Nanobody substitutions against a putative nucleotidyltransferase

The target is a bacterial putative nucleotidyltransferase.

Target sequence: MRQKGLEIKEQYLKVNKDTGLTDAEVNAINTVFKRHPKIGSAVLFGSRAKGNYKNGSDIDIALKGKGLLLMDILDISIDLEDLMFPYKFDIVAYDRIDEKDLIEHIDRVGIRFYKRTA

Starting nanobody: EVQLLESGGGLVQPGGSLRLSCAASGRTLSPYFMAWFRQAPGKERELVSEITSRGSTYYADSVKGRFTISRDNSKNTLYLQMNSLKPEDTAVYYCNAQRRTLEGRENYWGQGTLVTVSS

All structures and binding outcomes here are computed predictions, with no affinity measurement behind them.

Variant 1. L102Y+R105N, in CDR3 (numbered sequentially along the chain), comes out far behind the starting parent sequence in the prediction. Binder Leu102 lies against target Asp101, Leu102 and His105, while binder Arg105 forms a salt bridge with target Asp90 and hydrogen-bonds to the target's Ile91 backbone. The variant has no reliable pose, possibly because short, neutral asparagine cannot supply that bridge.

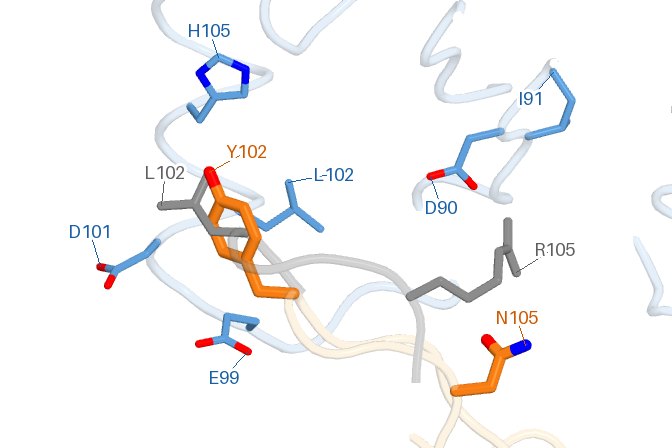
L102Y+R105N, with old side chains gray, new ones orange, and target residues including Asp90, Ile91 and His105 blue. Each close-up shows one of several predicted models, with close polar atoms joined by dashes; the description keeps to bonds found in a majority of the models.

Variant 2. With E50K+R100Y+R105G, predicted affinity is much lower. The parent sequence pairs CDR2 Glu50 with target Arg96, and CDR3 Arg100 with target Asp60 and Asp90. Reversing one charge and removing two others plausibly explains why no credible complex emerges.

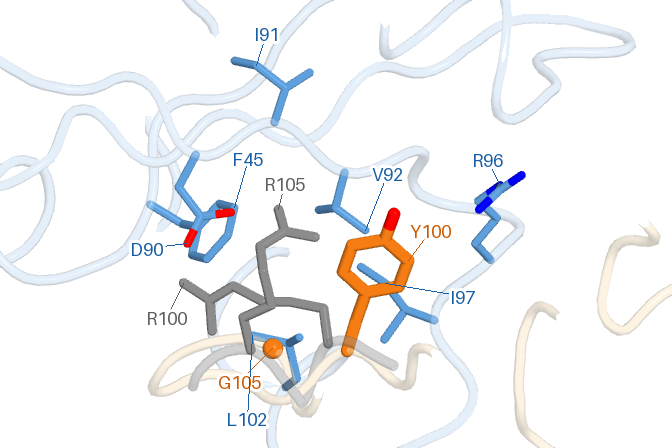
R100Y+R105G overlaid on the parent pose, near target Phe45, Asp90 and Arg96.

Variant 3. F33A+S56G+Y58D+L102F leaves predicted affinity about level, and the parent sequence stays. In CDR1, Ala33 only grazes target Arg96, where phenylalanine packed. Binder Asp58 still meets target Leu69, Phe102 keeps leucine's contacts, and Gly56 has no steady partner. Framework Phe37 loses target Leu70, but binder Leu47 gains target Leu74 and binder Arg54 bonds to the target's Asp95 backbone, so gains may offset losses.

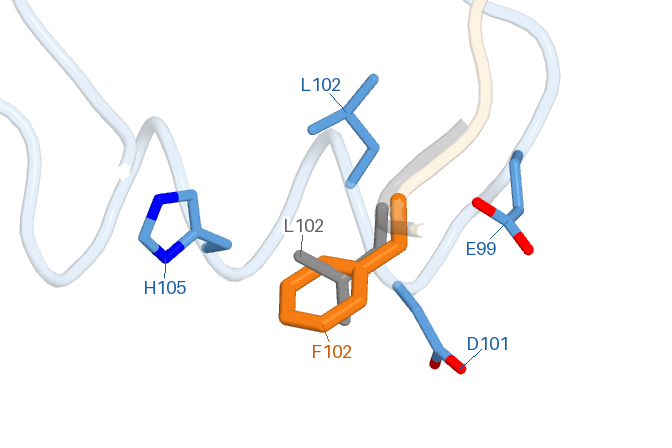
L102F beside target Glu99, Asp101, Leu102 and His105.

Variant 4. The modelled interface deteriorates sharply with F33V+R100L+T101A, leaving no dependable pose. Leucine might mimic the packing of binder Arg100 against target Phe45 and Val92, but cannot pair with the aspartates. Smaller side chains at binder 33 and 101 may also cover less of target Arg96 and Glu99.

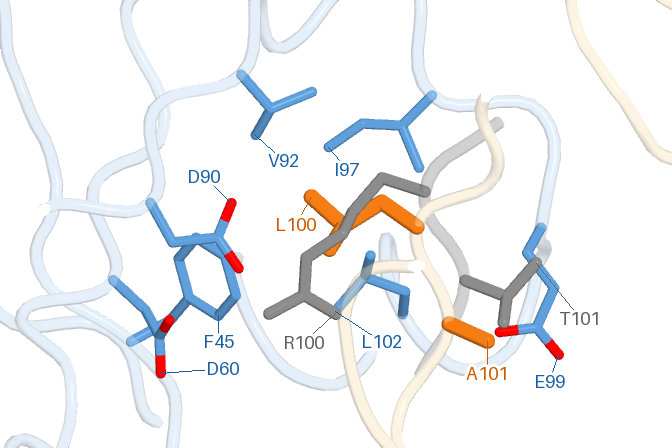
R100L+T101A among target Phe45, Asp60, Asp90 and Glu99.

Variant 5. F33M+R100K+L102Y+R105K is predicted to destabilize the complex severely. Both lysines keep a positive charge, yet the binder cannot be placed reliably. Lysine lacks arginine's broad hydrogen-bonding group, but the lost ring at binder 33 or the added ring at 102 could also be responsible.

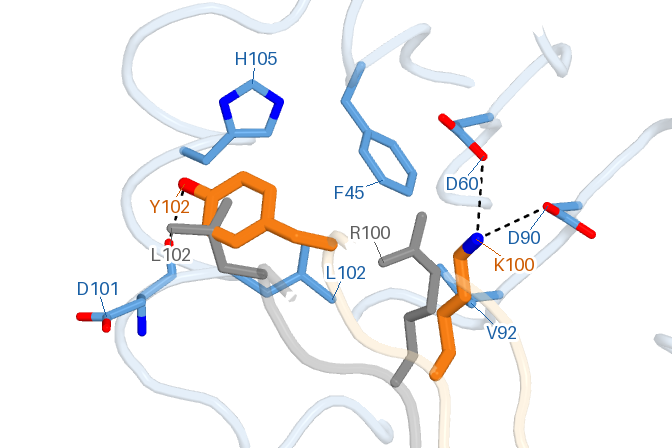
R100K+L102Y with target Asp60, Asp90, Asp101 and His105.

Variant 6. Under R99P+L102F the modelled interaction gets much weaker, and its geometry is unresolved. Phe102 is tolerated in variant 3, so suspicion falls on proline, which removes binder Arg99's salt bridge to target Asp98 and constrains the CDR3 backbone.

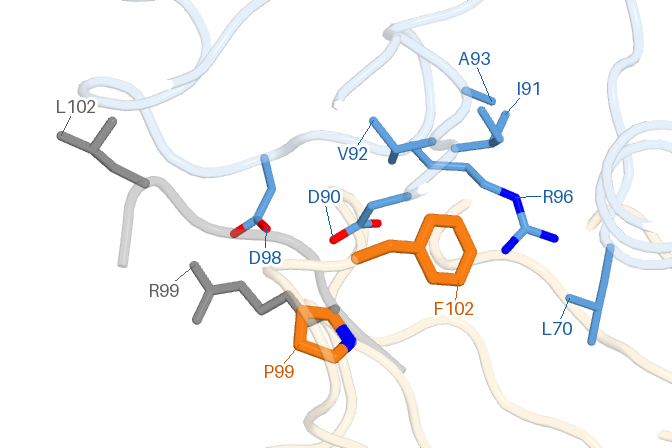
R99P+L102F superimposed on the parent pose, with target Asp90, Arg96 and Asp98.

Variant 7. Y58F+R100I+L102E+R105A gives far lower predicted affinity. Both arginines facing target Asp90 disappear, and a glutamate replaces the leucine next to target Asp101. Poor charge matching with this acidic surface is a likely cause, though there is no trustworthy structure to confirm it.

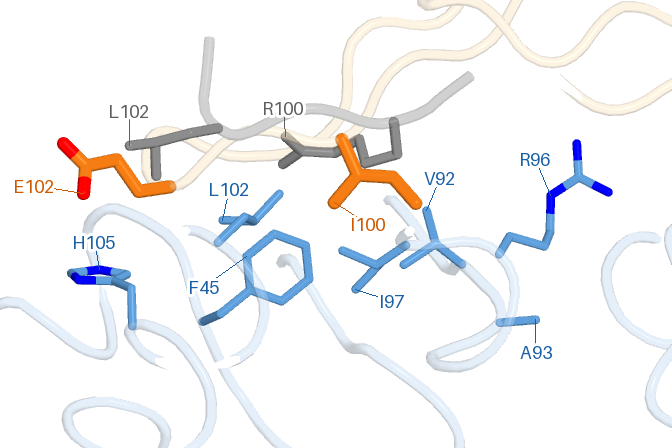
R100I+L102E near target Phe45, Val92, Leu102 and His105.

Variant 8. T57K+R105W falls far behind in the prediction, with no settled binding mode. Binder Thr57 has no steady target contact to lose, which points toward position 105, where bulky, neutral tryptophan cannot replace the salt bridge to target Asp90.

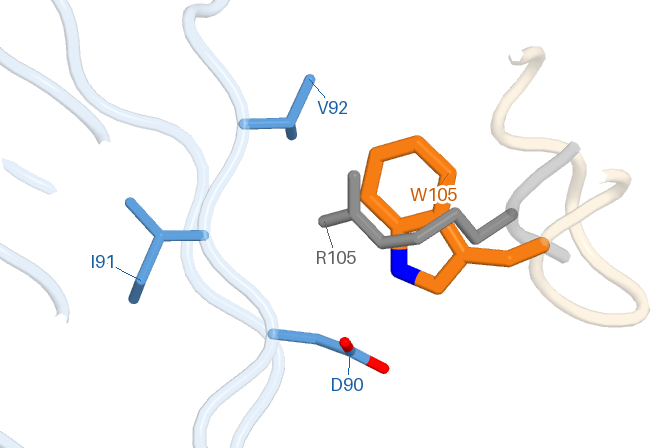
R105W beside target Asp90, Ile91 and Val92.

Variant 9. For T101P+R105K, the modelled interface deteriorates badly and the contacts become uncertain. Proline may distort CDR3 where threonine rests on target Glu99. Alternatively, lysine may be unable to engage target Asp90 and the Ile91 backbone at once, as arginine does.

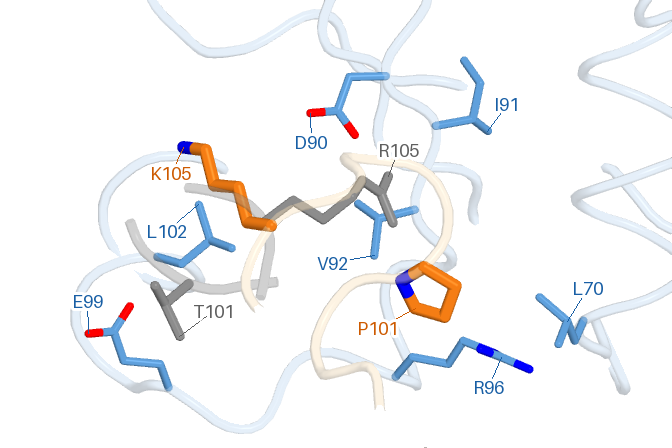
T101P+R105K laid over the parent pose, with target Asp90, Ile91 and Glu99.

Variant 10. Predicted affinity drops steeply with A35I+S56N+R100G+R105L. Binder Ala35 only brushes target Leu70, and binder Ser56 has no lasting contact. The absence of a convincing pose more probably reflects the loss of both arginines' salt bridges, although isoleucine could add crowding.

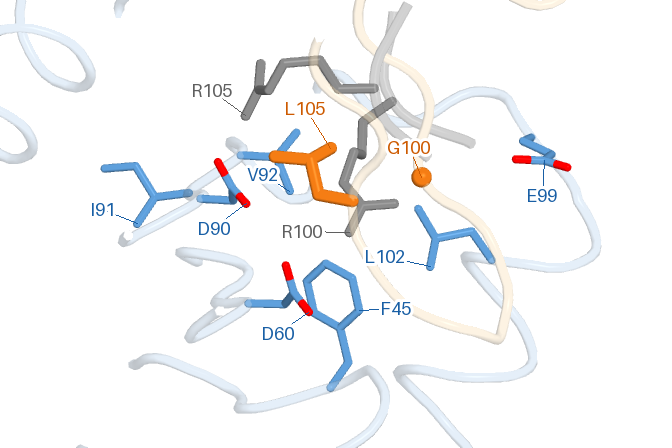
R100G+R105L among target Phe45, Asp60, Asp90 and Ile91.

Variant 11. S53T+Y58E comes out ahead in the prediction and becomes the parent sequence. In CDR2, Thr53 has no steady target contact, like serine before it, and Glu58 lies against target Leu69 as tyrosine did. A ring appears unnecessary there, but these contacts do not explain the gain.

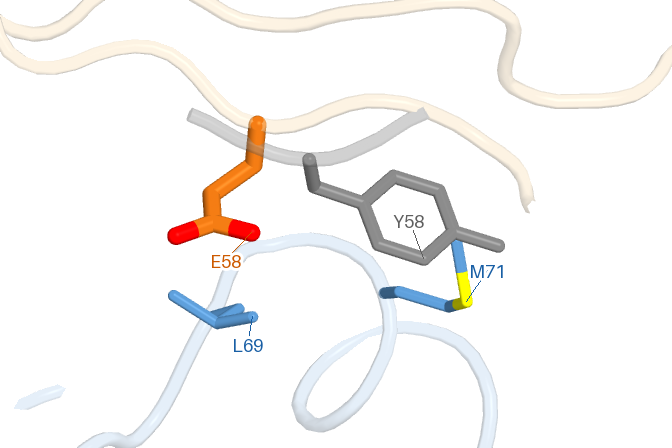
Y58E beside target Leu69 and Met71.

Variant 12. F33L+L102I+R105L makes the modelled interaction much weaker than that of the new parent sequence. Binder positions 33 and 102 stay hydrophobic, whereas Leu105 can reproduce neither polar link to target Asp90 and Ile91. That loss seems the likeliest reason the binder finds no clear placement.

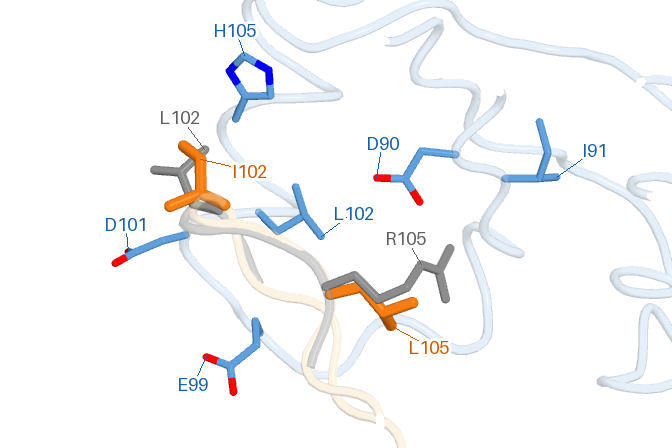
L102I+R105L with target Asp90, Ile91, Asp101 and His105.

Variant 13. F33L+Q98L+R99K+R100T is predicted to destabilize the complex greatly, and yields no reliable structure. Binder Gln98 and Arg99 make only marginal contact in this parent sequence. Position 100 has more to lose, since threonine has neither the reach nor the charge to bridge target Asp60 and Asp90.

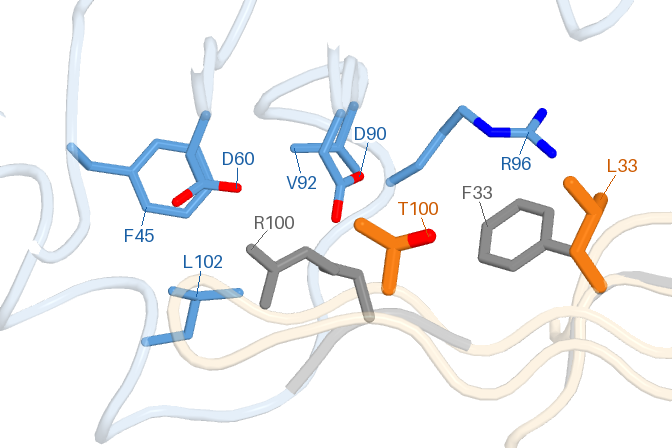
F33L+R100T overlaid on the parent pose, near target Asp60, Asp90 and Arg96.

Variant 14. With F33Y+R100K+T101S the modelled interface improves, and all three are carried forward. Binder Tyr33 adds a hydrogen bond to the target's Arg96 backbone, and Ser101 still meets target Glu99. Lys100 gives up packing against target Val92 and Leu102 but keeps both salt bridges, suggesting that charge is the main need there. Binder Thr53 and Arg54 now engage target Asp98, and binder Glu58 bonds to the target's Leu70 backbone. Binder Glu50 loses its bond to that backbone, and binder Leu102 its backbone bond to target Glu99. No substitution can be credited alone.

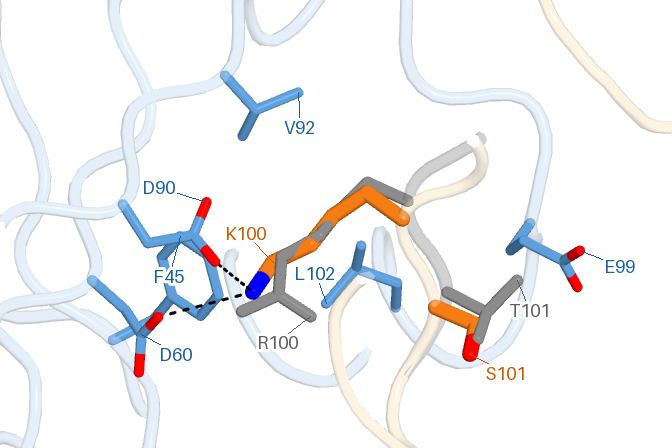
R100K+T101S among target Phe45, Asp60, Asp90 and Glu99.

Variant 15. E58I+L102F+R105K lands far behind in the prediction, without a well-defined pose. Isoleucine cannot accept the hydrogen bonds that binder Glu58 now makes with the backbone of target Leu70 and Met71. Lys105 again accompanies a large decline, as in variants 5 and 9, so charge alone may not suffice at that position.

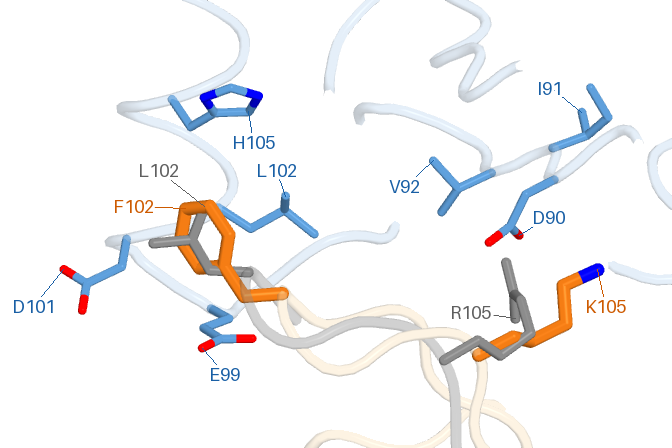
L102F+R105K near target Asp90, Ile91, Asp101 and His105.

Variant 16. The modelled interaction gets far weaker with Y33K+T53K+E58Q+L102I. Binder Lys33 would set a positive charge beside target Arg96, Lys53 replaces a hydrogen-bond partner of target Asp98, and Gln58 removes the charge facing the target's Leu70 and Met71 backbone. With the placement uncertain, any of these could contribute.

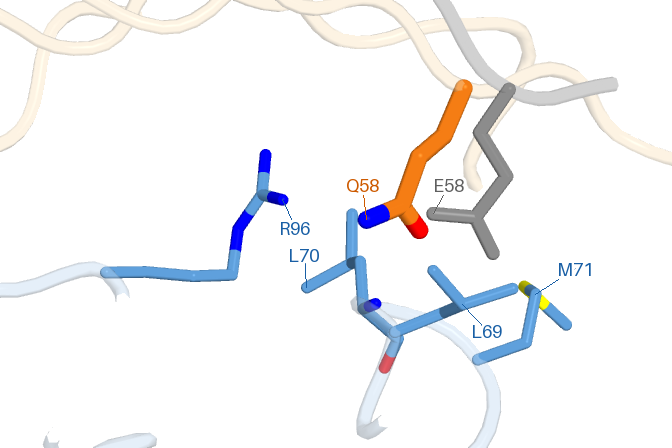
E58Q with target Leu69, Leu70, Met71 and Arg96.

Variant 17. Y33F+Q98H+S101T+L102I has higher predicted affinity and becomes the parent sequence. Binder Phe33 and Thr101 return, still resting on target Arg96 and Glu99, though tyrosine's hydrogen bond is gone. His98 lightly contacts target Leu70 and Arg96. Ile102 keeps target Asp101 and His105 but releases target Leu102, which binder Lys100 now reaches. CDR3 may fit better, but the individual effects cannot be separated.

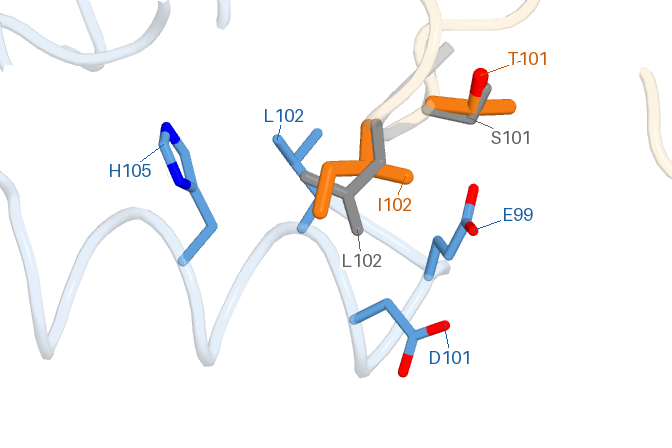
S101T+L102I beside target Glu99, Asp101, Leu102 and His105.

Variant 18. After F33Y+E50L+Y59G+K100V, the modelled interface deteriorates drastically and no pose is dependable. Tyr33 is tolerated in variant 14, and binder Tyr59 has no steady target contact, although glycine could loosen CDR2. The likelier cost is that Leu50 and Val100 cannot form salt bridges with target Arg96, Asp60 and Asp90.

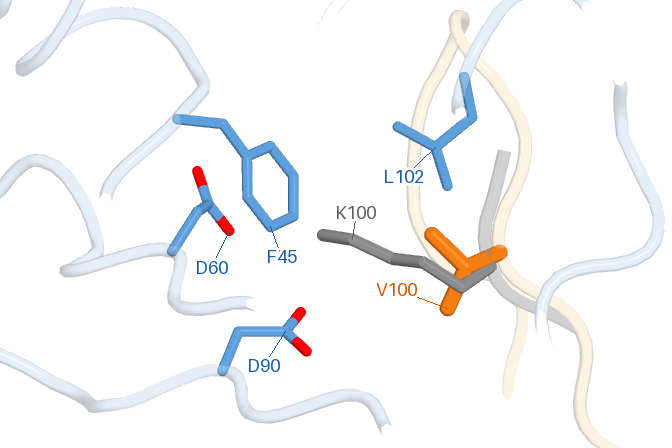
K100V superimposed on the parent pose, with target Phe45, Asp60, Asp90 and Leu102.

Variant 19. Predicted affinity is much lower for F33L+R54K+Y59S+I102D, and the parent sequence stays. Binder Arg54 and Tyr59 have little or no target contact to lose. Asp102 would place a negative charge near target Asp101, and Leu33 removes the ring against target Arg96. Either could explain the lack of a credible complex.

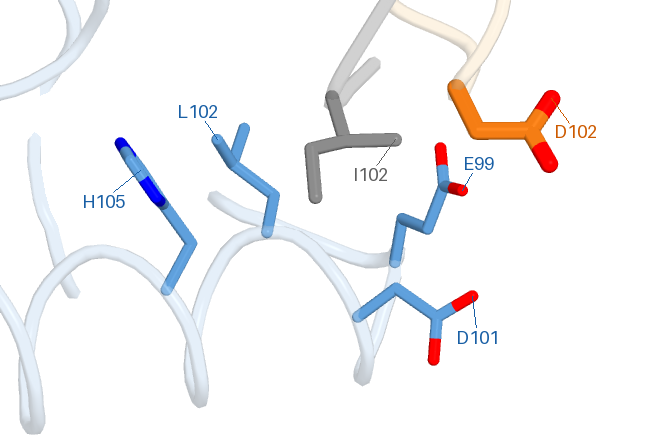
I102D laid over the parent pose, beside target Glu99, Asp101, Leu102 and His105.

The best design is variant 17, which carries S53T+Y58E+Q98H+R100K+L102I relative to the start. It comes out far ahead of the starting nanobody in the prediction, with a confidently modelled interface.

Final sequence: EVQLLESGGGLVQPGGSLRLSCAASGRTLSPYFMAWFRQAPGKERELVSEITTRGSTEYADSVKGRFTISRDNSKNTLYLQMNSLKPEDTAVYYCNAHRKTIEGRENYWGQGTLVTVSS

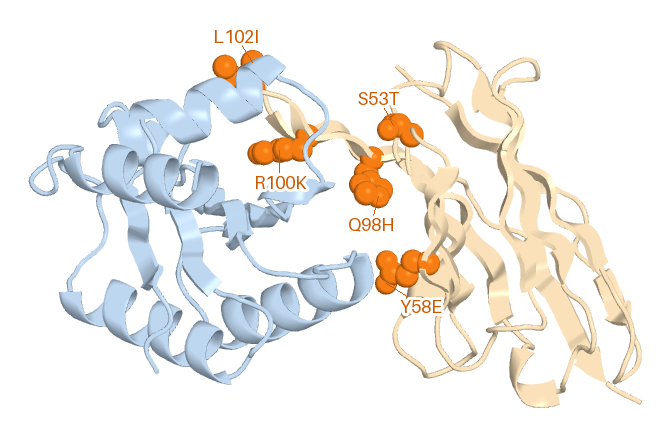
The final complex, with the target pale blue, the binder pale orange, and side chains that differ from the start as orange spheres.

The predictions favor two long, positive CDR3 side chains against the target's acidic strands: lysine or arginine at 100 for target Asp60 and Asp90, and arginine at 105 for target Asp90 and the Ile91 backbone. Binder position 102 suits a hydrophobic residue (isoleucine, leucine or, in one setting, phenylalanine) against target Asp101 and His105, while threonine or serine at 101 fits against target Glu99.

Elsewhere they favor an aromatic residue at binder 33 and glutamate at 50 around target Arg96, Thr53 for target Asp98, and Glu58 for the backbone of target Leu70 and Met71. Framework Phe37 and Leu47 cover the hydrophobic patch of target Leu70, Met71 and Leu74. The models disfavor variants with a neutral residue at binder 100, any tested replacement of Arg105 or Glu50, an acidic residue at 102, or proline at 99 or 101. Every substitution appears alongside others, so these preferences are inferred from combinations.